# A minibinder against an L,D-transpeptidase domain

Our starting design was a 65-residue minibinder that laid two strands along its target, an L,D-TPase catalytic domain-containing protein from Alphaproteobacteria. The interfaces we will look at came from a model, and their effects on binding were calculated, never measured.

Target sequence: MELSGRRVRCALGRSGVKPAKDKREGDLASPAGIWPIRRVFYRPDRGGAPKTALPVVAMSPDDGWCDDPHDAAYNRLVKLPRATSHENLWRDDHVYDLVVILGHNDDPPEPGMGSAIFLHLAREGYTPTEGCVALARPDMEALLAAARPGDALEIRAR

Starting binder: RRIHFLIVDEEEGELSMNDRDTLSVEELREYLERARREAPDPETKRLIRRLEEYLEERERREARQ

Co-folded model of the target and the binder:
């Protein structure tokens, strides 16, 4: 099926889009730039693996994502419990039922320049994120079905 | 055709799914100008290079007509 030219609604960071060089941890902005698409995490207790050519990881309840700029694992997947600041990926809501890891500030992470900028599922009403890009589940599934390793996501400022 | 690049446009609040034929010649040229400035990782650089080659071929074809 041809998905070329398809446009779908998305949500962005509450503070809008800013140049990646100006992005800082906690600023609620989505980083303008072109970001490789890495891999996909899914909730195995909430559905099967997504149909995609991207690498797929079944999320575990102890998966976290480090957002402490002083931690050597800053902006990396970590196992919980962890003493330093982190997100818990195994959320109670549904926004991380599918999570696409992007190549923002990851090769290698520069401390404090931003972390955990993902493509994930939108809340009802597409309320703003803390910097991620959010899609409705059907649109995310269509994206994943078409995506391949080497593909990229551009976030473009107004 | 497979989607080769995704574009999120803050002004539109939309994500578009694109391949080498989705955009006009001018739109693809503008995308590539932004992409070259932002110098992504090696995998993304390969994507950009392939799109640049395609754009040049597309322009040559159209100029011959």
């Amino acid at each position: 099926m041809e998905l070329s030219g398809r446009r779908v609604r998305c949500a962005l960071g509450r503070s809008g889009v800013k140049p990646a060089k100006d992005k800082r941890e906690g600023d609620l902005a989505s980083p303008a730039g072109i970001w490789p698409i890495r891999r996909v995490f899914y909730r195995p207790d909430r559905g099967g693996a997504p149909k995609t050519a991207l690498p797929v990881v079944a999320m575990s309840p102890d998966d976290g994502w480090c957002d402490d700029p002083h931690d050597a694992a800053y902006n990396r997947l970590v196992k919980l419990p962890r003493a330093t600041s982190h997100e818990n990926l195994w959320r109670d809501d549904h926004v991380y039922d599918l999570v696409v890891i992007l190549g923002h500030n990851d090769d290698p992470p520069e401390p404090g320049m931003g972390s955990a900028i993902f493509l994930h599922l939108a809340r009802e009403g597409y309320t703003p994120t803390e910097g991620c890009v959010a899609l409705a589940r059907p649109d995310m599934e269509a994206l994943l079905a078409a995506a391949r390793p080497g593909d990229a996501l551009e976030i473009r400022a107004r | 055709r497979r989607i080769h690049f995704l574009i999120v446009d803050e002004e539109e609040g939309e994500l578009s799914m694109n391949d080498r034929d989705t955009l006009s010649v001018e739109e693809l040229r503008e995308y590539l100008e932004r992409a070259r400035r932002e110098a992504p990782d090696p995998e993304t650089k390969r994507l950009i290079r392939r799109l640049e080659e395609y754009l040049e071929e597309r322009e040559r074809r159209e100029a011959r007509q």

The binder's first strand paired, backbone to backbone, with the target's Ala152 to Arg156, and its second with the target's Gly5 to Cys10. Binder residues Leu6, Val8, Leu15 and Met17 rested on a hydrophobic patch that included the target's Val133, Leu135, Leu143 and Leu153. Off to the side, the binder's first helix and the loop after it reached the target's Ile34, Arg38 and Glu154.

Each trial made mutations in the best binder so far, which we will call the reference.

## 1. Binder positions 4 and 7

With His4 to Tyr and Ile7 to Asp introduced, predicted binding weakened sharply. Both original first-strand residues had only grazed the target, yet the variant found no reliable pose. Aspartate favors strands poorly and would lie near the target's acidic Glu154, though the tyrosine may share the blame.

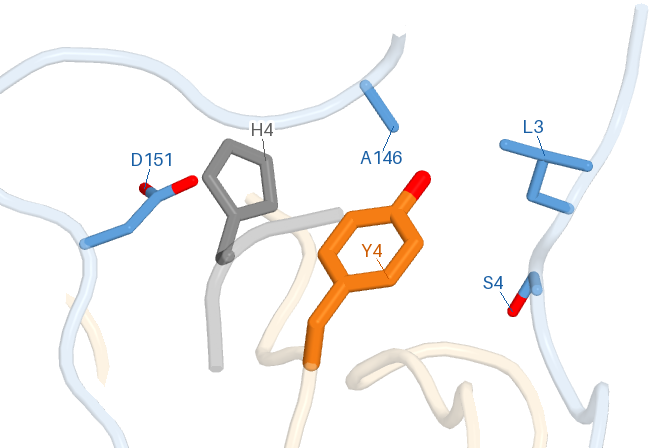
His4 to Tyr, laid onto the earlier pose near the target's Ala146 and Asp151, with the old side chain gray, the new one orange and target residues blue. Dashes in these pictures mark polar contacts in a single prediction; a bond that most other predictions lack is treated as absent in the text.

## 2. Binder positions 3 and 10

When Ile3 to Met and Glu10 to Trp were applied, the modelled association became much weaker. Met3 picked up the target's Gly150. Loop residue Glu10 had hydrogen-bonded to the target's backbone at Arg156, Val17 and Arg158; tryptophan only leaned on the latter two. Its ring may have been too large for this corner.

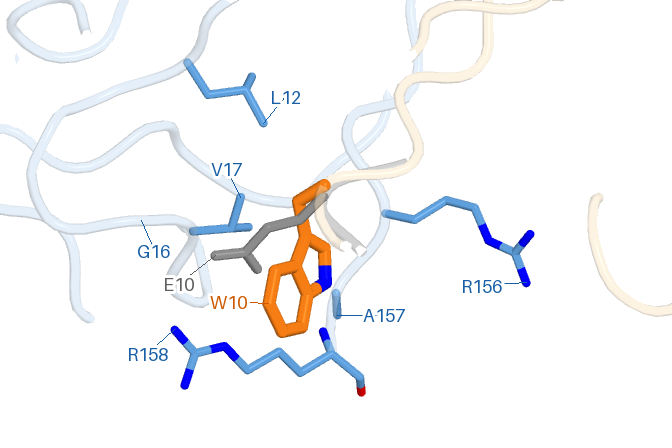
Glu10 to Trp beside the target's Val17, Arg156 and Arg158.

## 3. Binder positions 34 and 38

The binder bearing Arg34 to Met and Glu38 to Phe was predicted to stick far worse than the reference, and could not be placed with confidence. Arg34, on the first helix, had formed a salt bridge with the target's Glu154, while Glu38 lay against the target's Gly33. Hydrophobic replacements may have suited this partly charged flank poorly.

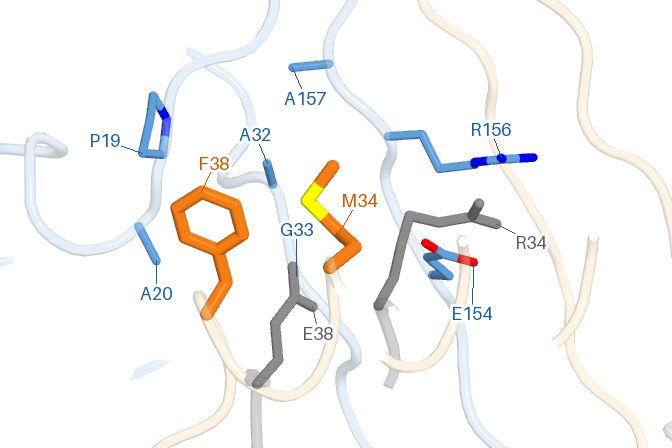
Arg34 to Met and Glu38 to Phe near the target's Gly33, Glu154 and Arg156.

## 4. Binder positions 3 and 7

Ile3 to Arg with Ile7 to Tyr probably impaired binding severely, according to the prediction. No dependable pose emerged. The isoleucines had merely brushed the target, Ile3 at Asp151 and Ile7 at Glu154 and Arg156, so their contacts do not explain the loss.

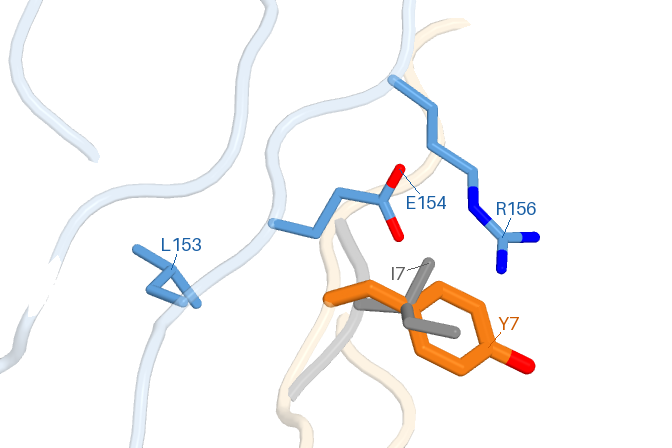
Ile7 to Tyr next to the target's Leu153, Glu154 and Arg156.

## 5. Binder positions 6 and 7

For Leu6 to Met with Ile7 to Leu, computed affinity fell steeply from the reference, and the pose was uncertain. Leu6 had nestled against the target's Ile37, Leu143 and Leu153 while its backbone paired with the target strand. These look like gentle substitutions, but methionine is more flexible, and leucine lacks the beta branching that favors a strand. Either could have mattered.

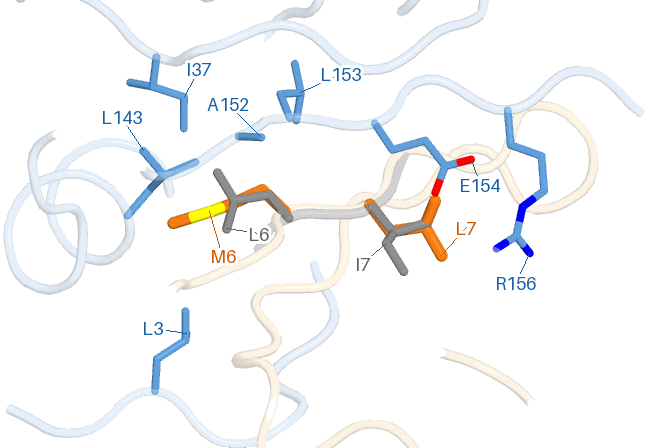
Leu6 to Met and Ile7 to Leu by the target's Ile37, Leu143, Leu153 and Glu154.

## 6. Binder positions 7 and 38

On this prediction, Ile7 to Asn with Glu38 to Asp made binding weaker. Asn7 gained a hydrogen bond to the target's Glu154, but the shorter Asp38 hardly reached the target's Gly33. The binder's Val8 also came away from the target's Val133 and Leu153. Loosened hydrophobic packing may have outweighed the new bond.

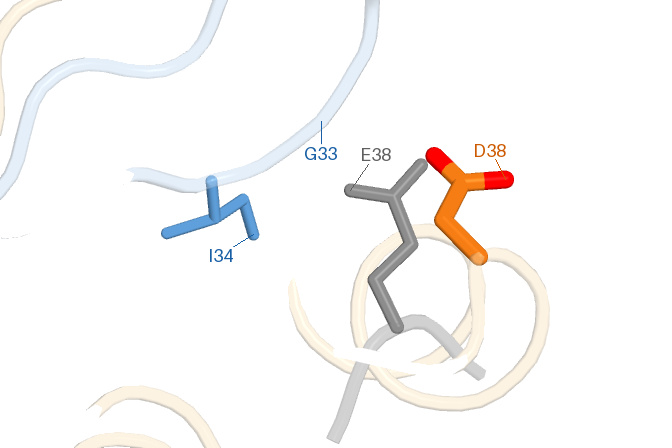
Glu38 to Asp beside the target's Gly33 and Ile34.

## 7. Binder positions 3 and 10

Introducing Ile3 to Glu and Glu10 to Leu greatly weakened predicted binding. Glu3 made no lasting contact, and Leu10 traded the glutamate's hydrogen bonds for packing on the target's Leu12. The binder's Val8 lost its backbone bond to the target's Arg156, and its Leu6 left the target's Ile37, suggesting that the first strand had shifted.

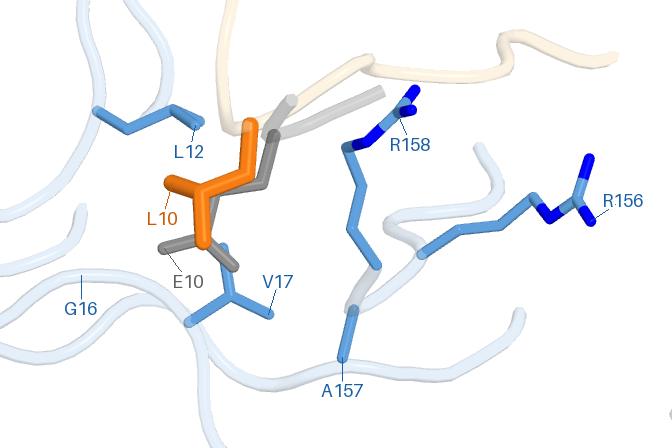
Glu10 to Leu among the target's Leu12, Val17 and Arg156.

## 8. Binder positions 13 and 19

Once Gly13 to Ala and Asp19 to Lys were applied, the computed interaction was far weaker, with no trustworthy pose. At one end of the second strand, Gly13 had made a backbone bond with the target's Cys10; at the other, Asp19 had hydrogen-bonded to the target's Ser4. Alanine may have restricted a backbone shape that needed glycine, but the charge reversal is an equally open explanation.

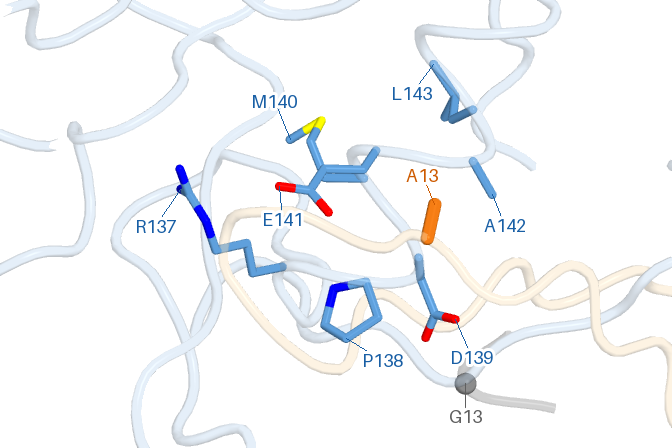
Gly13 to Ala, laid onto the earlier pose, with the target's Arg137 through Leu143.

## 9. Binder positions 10 and 15

The binder carrying Glu10 to Met and Leu15 to Phe was expected to hold far less well than the reference, and it had no settled pose. Leu15 had fitted against the target's Val8, Leu135 and Leu143, where a rigid ring might crowd the paired strands. Methionine, meanwhile, could not supply the glutamate's side-chain hydrogen bonds.

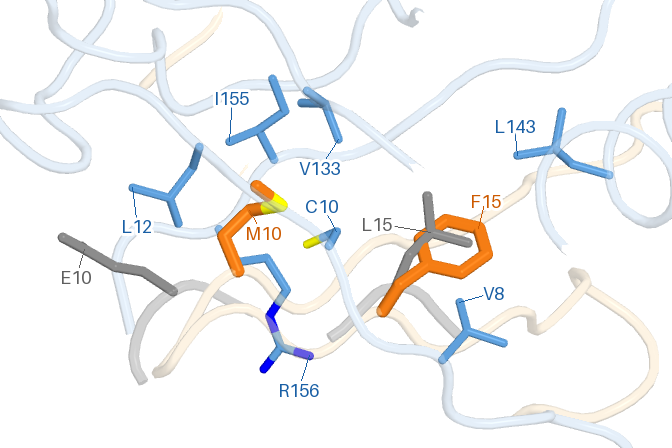
Glu10 to Met and Leu15 to Phe near the target's Val8, Leu12, Val133 and Leu143.

## 10. Binder positions 34 and 47

Arg34 to Tyr with Leu47 to Phe likely impaired binding, as modelled. Tyr34 replaced the salt bridge to the target's Glu154 with a hydrogen bond, and Phe47, on the second helix, settled against the target's Ala152. Elsewhere, the binder's Met17 and Asp19 lost hydrogen bonds to the target's Gly5 and Ser4. The added aromatic contact apparently did not compensate.

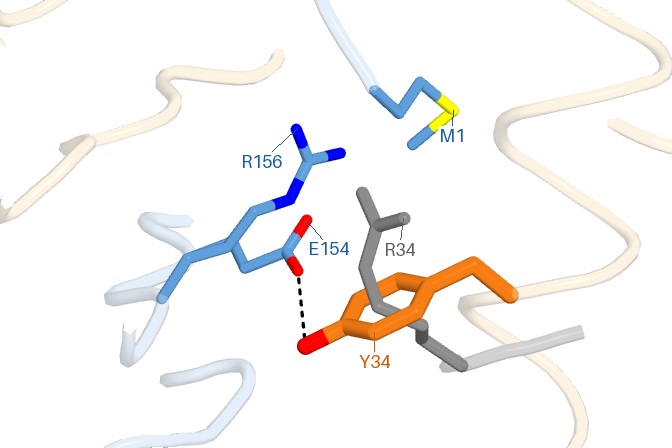
Arg34 to Tyr with the target's Met1, Glu154 and Arg156.

## 11. Binder positions 4 and 10

With His4 to Leu and Glu10 to Ala, predicted affinity improved on the reference. Histidine had scarcely met the target, whereas Leu4 lay against Ala146 and Ala147 on a target helix, a natural match for an aliphatic side chain. Ala10 touched just the target's Val17. The glutamate's side-chain bonds were therefore dispensable here, so bulk may better explain the earlier losses involving position 10. We cannot divide the credit, and both mutations entered the new reference.

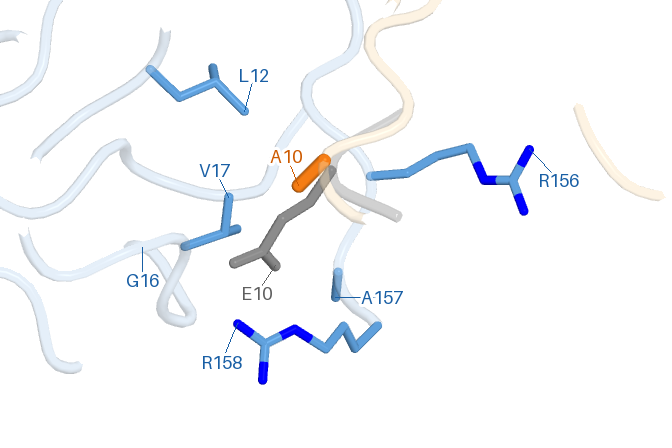
Glu10 to Ala beside the target's Leu12, Val17 and Arg156.

## 12. Binder positions 15 and 31

By this calculation, Leu15 to Phe with Tyr31 to His made binding much weaker and left the pose unresolved. Leu15 had sat among the target's Val8, Cys10, Leu135 and Leu143, and the ring may again have crowded them. Tyr31, on the first helix, had covered the target's Ile34 and Glu154, which a smaller histidine might do less well.

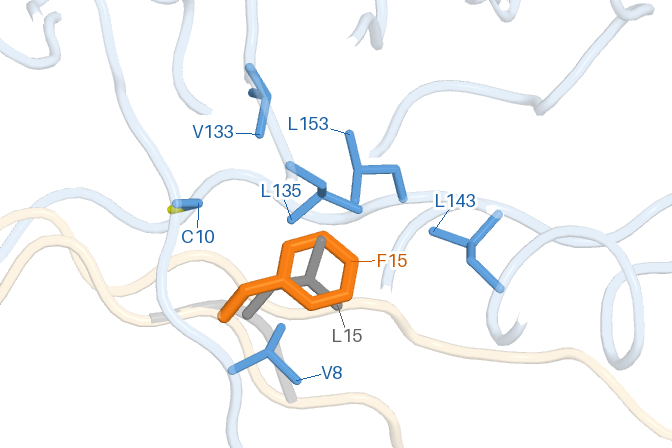
Leu15 to Phe amid the target's Val8, Cys10, Leu135 and Leu143.

## 13. Binder positions 7 and 15

When we introduced Ile7 to Lys and Leu15 to Phe, predicted binding dropped heavily, again without a credible pose. Ile7 now rested on the target's Arg156, which could repel a lysine. Phe15 had also accompanied a large loss with three different partners, making it a strong suspect, although it was never tested alone.

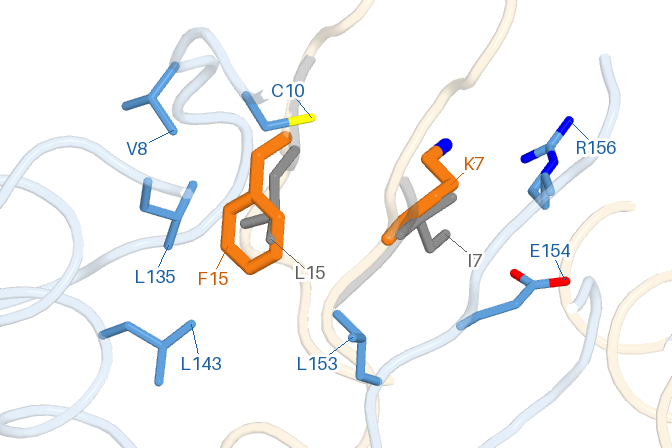
Ile7 to Lys and Leu15 to Phe near the target's Val8, Leu143, Glu154 and Arg156.

## 14. Binder positions 43 and 44

With Glu43 to Gln and Thr44 to Ile applied to the second helix, the modelled interaction strengthened. Glu43 had formed a salt bridge with the target's Arg38. Glutamine hydrogen-bonded to that arginine and to the backbone of the target's Ile37, and also touched the target's Pro36. An amide can donate a hydrogen bond, which a carboxylate cannot. Where Thr44 had met the target's Ile34, Ile44 offered a nonpolar surface to the proline.

The binder's Leu6 and Asp19 lost hydrogen bonds to the target's Ala152 and Ser4, but the pair came out ahead and was carried forward.

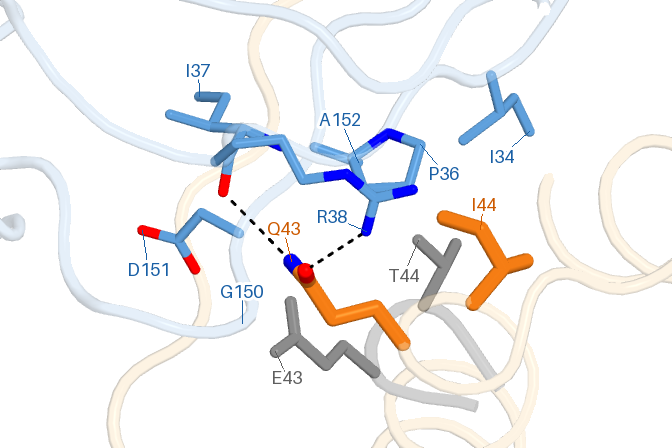
Glu43 to Gln and Thr44 to Ile by the target's Ile34, Pro36, Ile37 and Arg38.

## 15. Binder positions 4 and 15

The binder bearing Leu4 to Met and Leu15 to Ile was predicted to stick about as well as the reference. Met4 exchanged packing on the target's alanines for a backbone hydrogen bond to its Asp151. Ile15 preserved the strand pairing and shifted toward the target's Cys10 and Val133, still touching Leu135. This patch seemed to accept another aliphatic residue of leucine's size. The reference stayed unchanged.

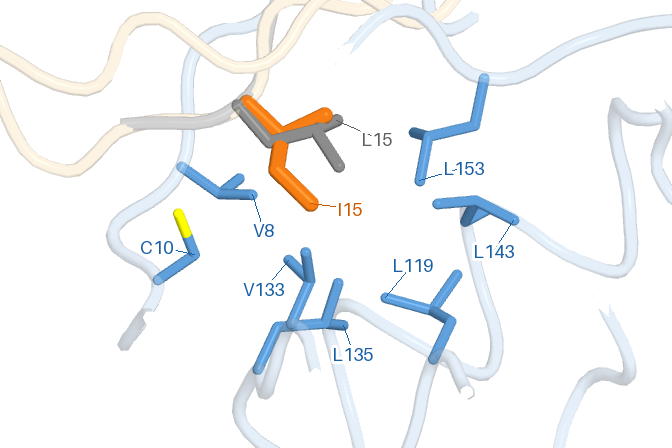
Leu15 to Ile among the target's Val8, Cys10, Val133 and Leu135.

## 16. Binder positions 4 and 47

Leu4 to Tyr with Leu47 to Tyr probably cost a great deal of binding, the model suggested. Tyr4 kept the target's Ala146 but lost Ala147, and Tyr47 pressed on the target's Asp151 and Ala152. The binder's Arg50 even gained a salt bridge to that aspartate, while its Asp41 left the target's Pro36. The contacts hardly explain so large a drop, though aromatic rings had featured in earlier losses at both positions.

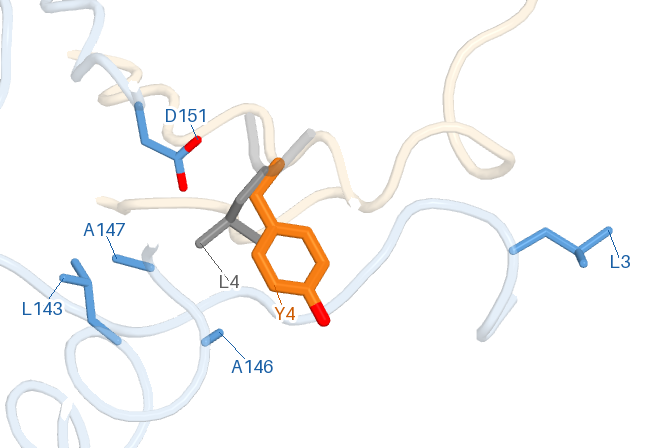
Leu4 to Tyr near the target's Leu143, Ala146 and Ala147.

## 17. Binder positions 5 and 38

For Phe5 to Leu with Glu38 to Gln, computed affinity rose above the reference. Neither residue at position 5 held a steady target contact. Glu38 had by now only skimmed the surface, but Gln38 lay against the target's Ile34 and hydrogen-bonded to its backbone. That bond is a plausible source of the gain, although Leu5 could have acted through the binder's own fold. Both mutations were kept in the new reference.

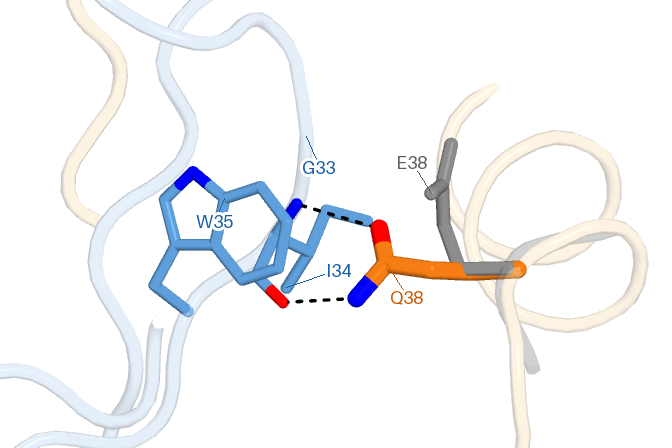
Glu38 to Gln alongside the target's Gly33, Ile34 and Trp35.

## 18. Binder positions 31 and 43

On this prediction, Tyr31 to Lys with Gln43 to Arg made binding far weaker. Lys31 gained a salt bridge to the target's Glu154 but gave up the target's Ile34. Arg43 lost the glutamine's hydrogen bonds and brought a positive charge beside the target's Arg38, presumably a repulsive arrangement. The binder's second strand also shed some packing.

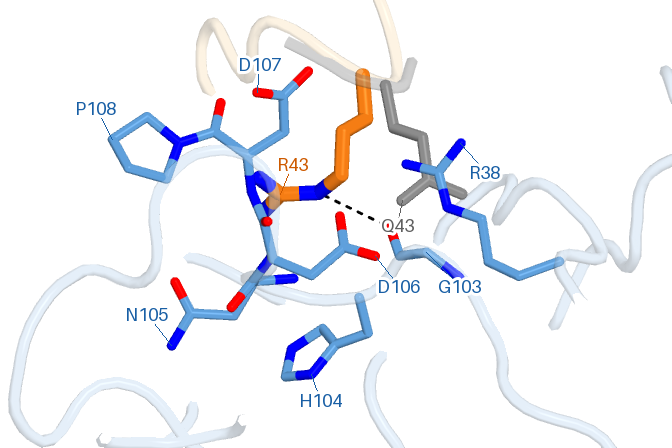
Gln43 to Arg, with the old binder laid onto the new pose, near the target's Arg38, Asp106 and Asp107.

## 19. Binder positions 4 and 22

With Leu4 to Ser and Thr22 to Asp introduced, predicted binding stayed about the same. Ser4 replaced leucine's packing with hydrogen bonds to the target's Ala146 backbone and Asp151. In the loop after the second strand, Asp22 traded a bond to the target's Ser4 for one to the backbone of its Gly5. These exchanges appeared to balance, and the reference was retained.

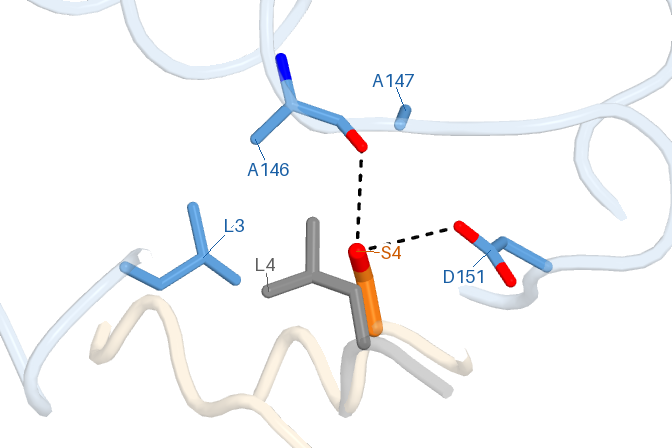
Leu4 to Ser by the target's Ala146, Ala147 and Asp151.

## What this target wants from a binder

The best design came from trial 17 and carried His4 to Leu, Phe5 to Leu, Glu10 to Ala, Glu38 to Gln, Glu43 to Gln and Thr44 to Ile. It was predicted to bind far better than the start, with a confidently modelled interface.

Final binder: RRILLLIVDAEEGELSMNDRDTLSVEELREYLERARRQAPDPQIKRLIRRLEEYLEERERREARQ

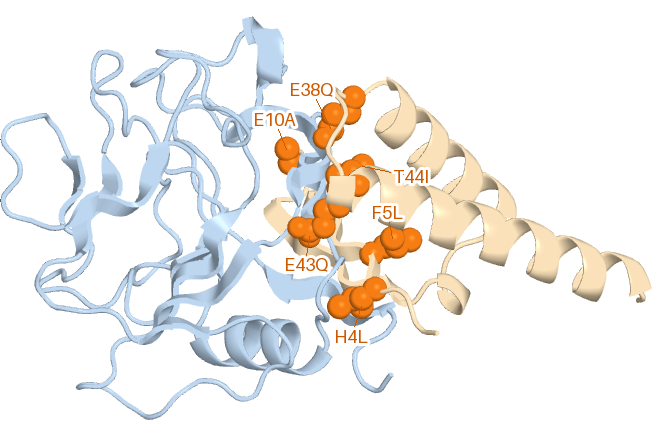
The whole final complex, with the target pale blue, the binder pale orange and side chains that differ from the start as orange spheres.

Since mutations always came in pairs, our lessons about single positions are inferences. The predictions favored keeping both strands paired with the target, with the binder's Leu6, Val8, Leu15 and Met17 covering the hydrophobic patch around the target's Leu143 and Leu153. Position 15 accepted leucine or isoleucine. Position 4 did well with leucine and tolerated methionine or serine, while position 10 did best with a small alanine. Ile7 and Gly13 seemed worth preserving.

Along the flank, the predictions favored neutral amides at binder positions 38 and 43, able to reach the target's backbone at Ile34 and Ile37, and an aliphatic residue at 44 against the target's Pro36. They also favored retaining the binder's Tyr31 and Arg34 beside the target's Glu154.

What they disfavored were aromatic rings at binder positions 4, 15 and 47, large hydrophobic side chains at 10, and a positive charge at 43 facing the target's Arg38. A new salt bridge was no guarantee of better predicted binding, and designs that loosened the strand pairing or its hydrophobic packing usually fared worse.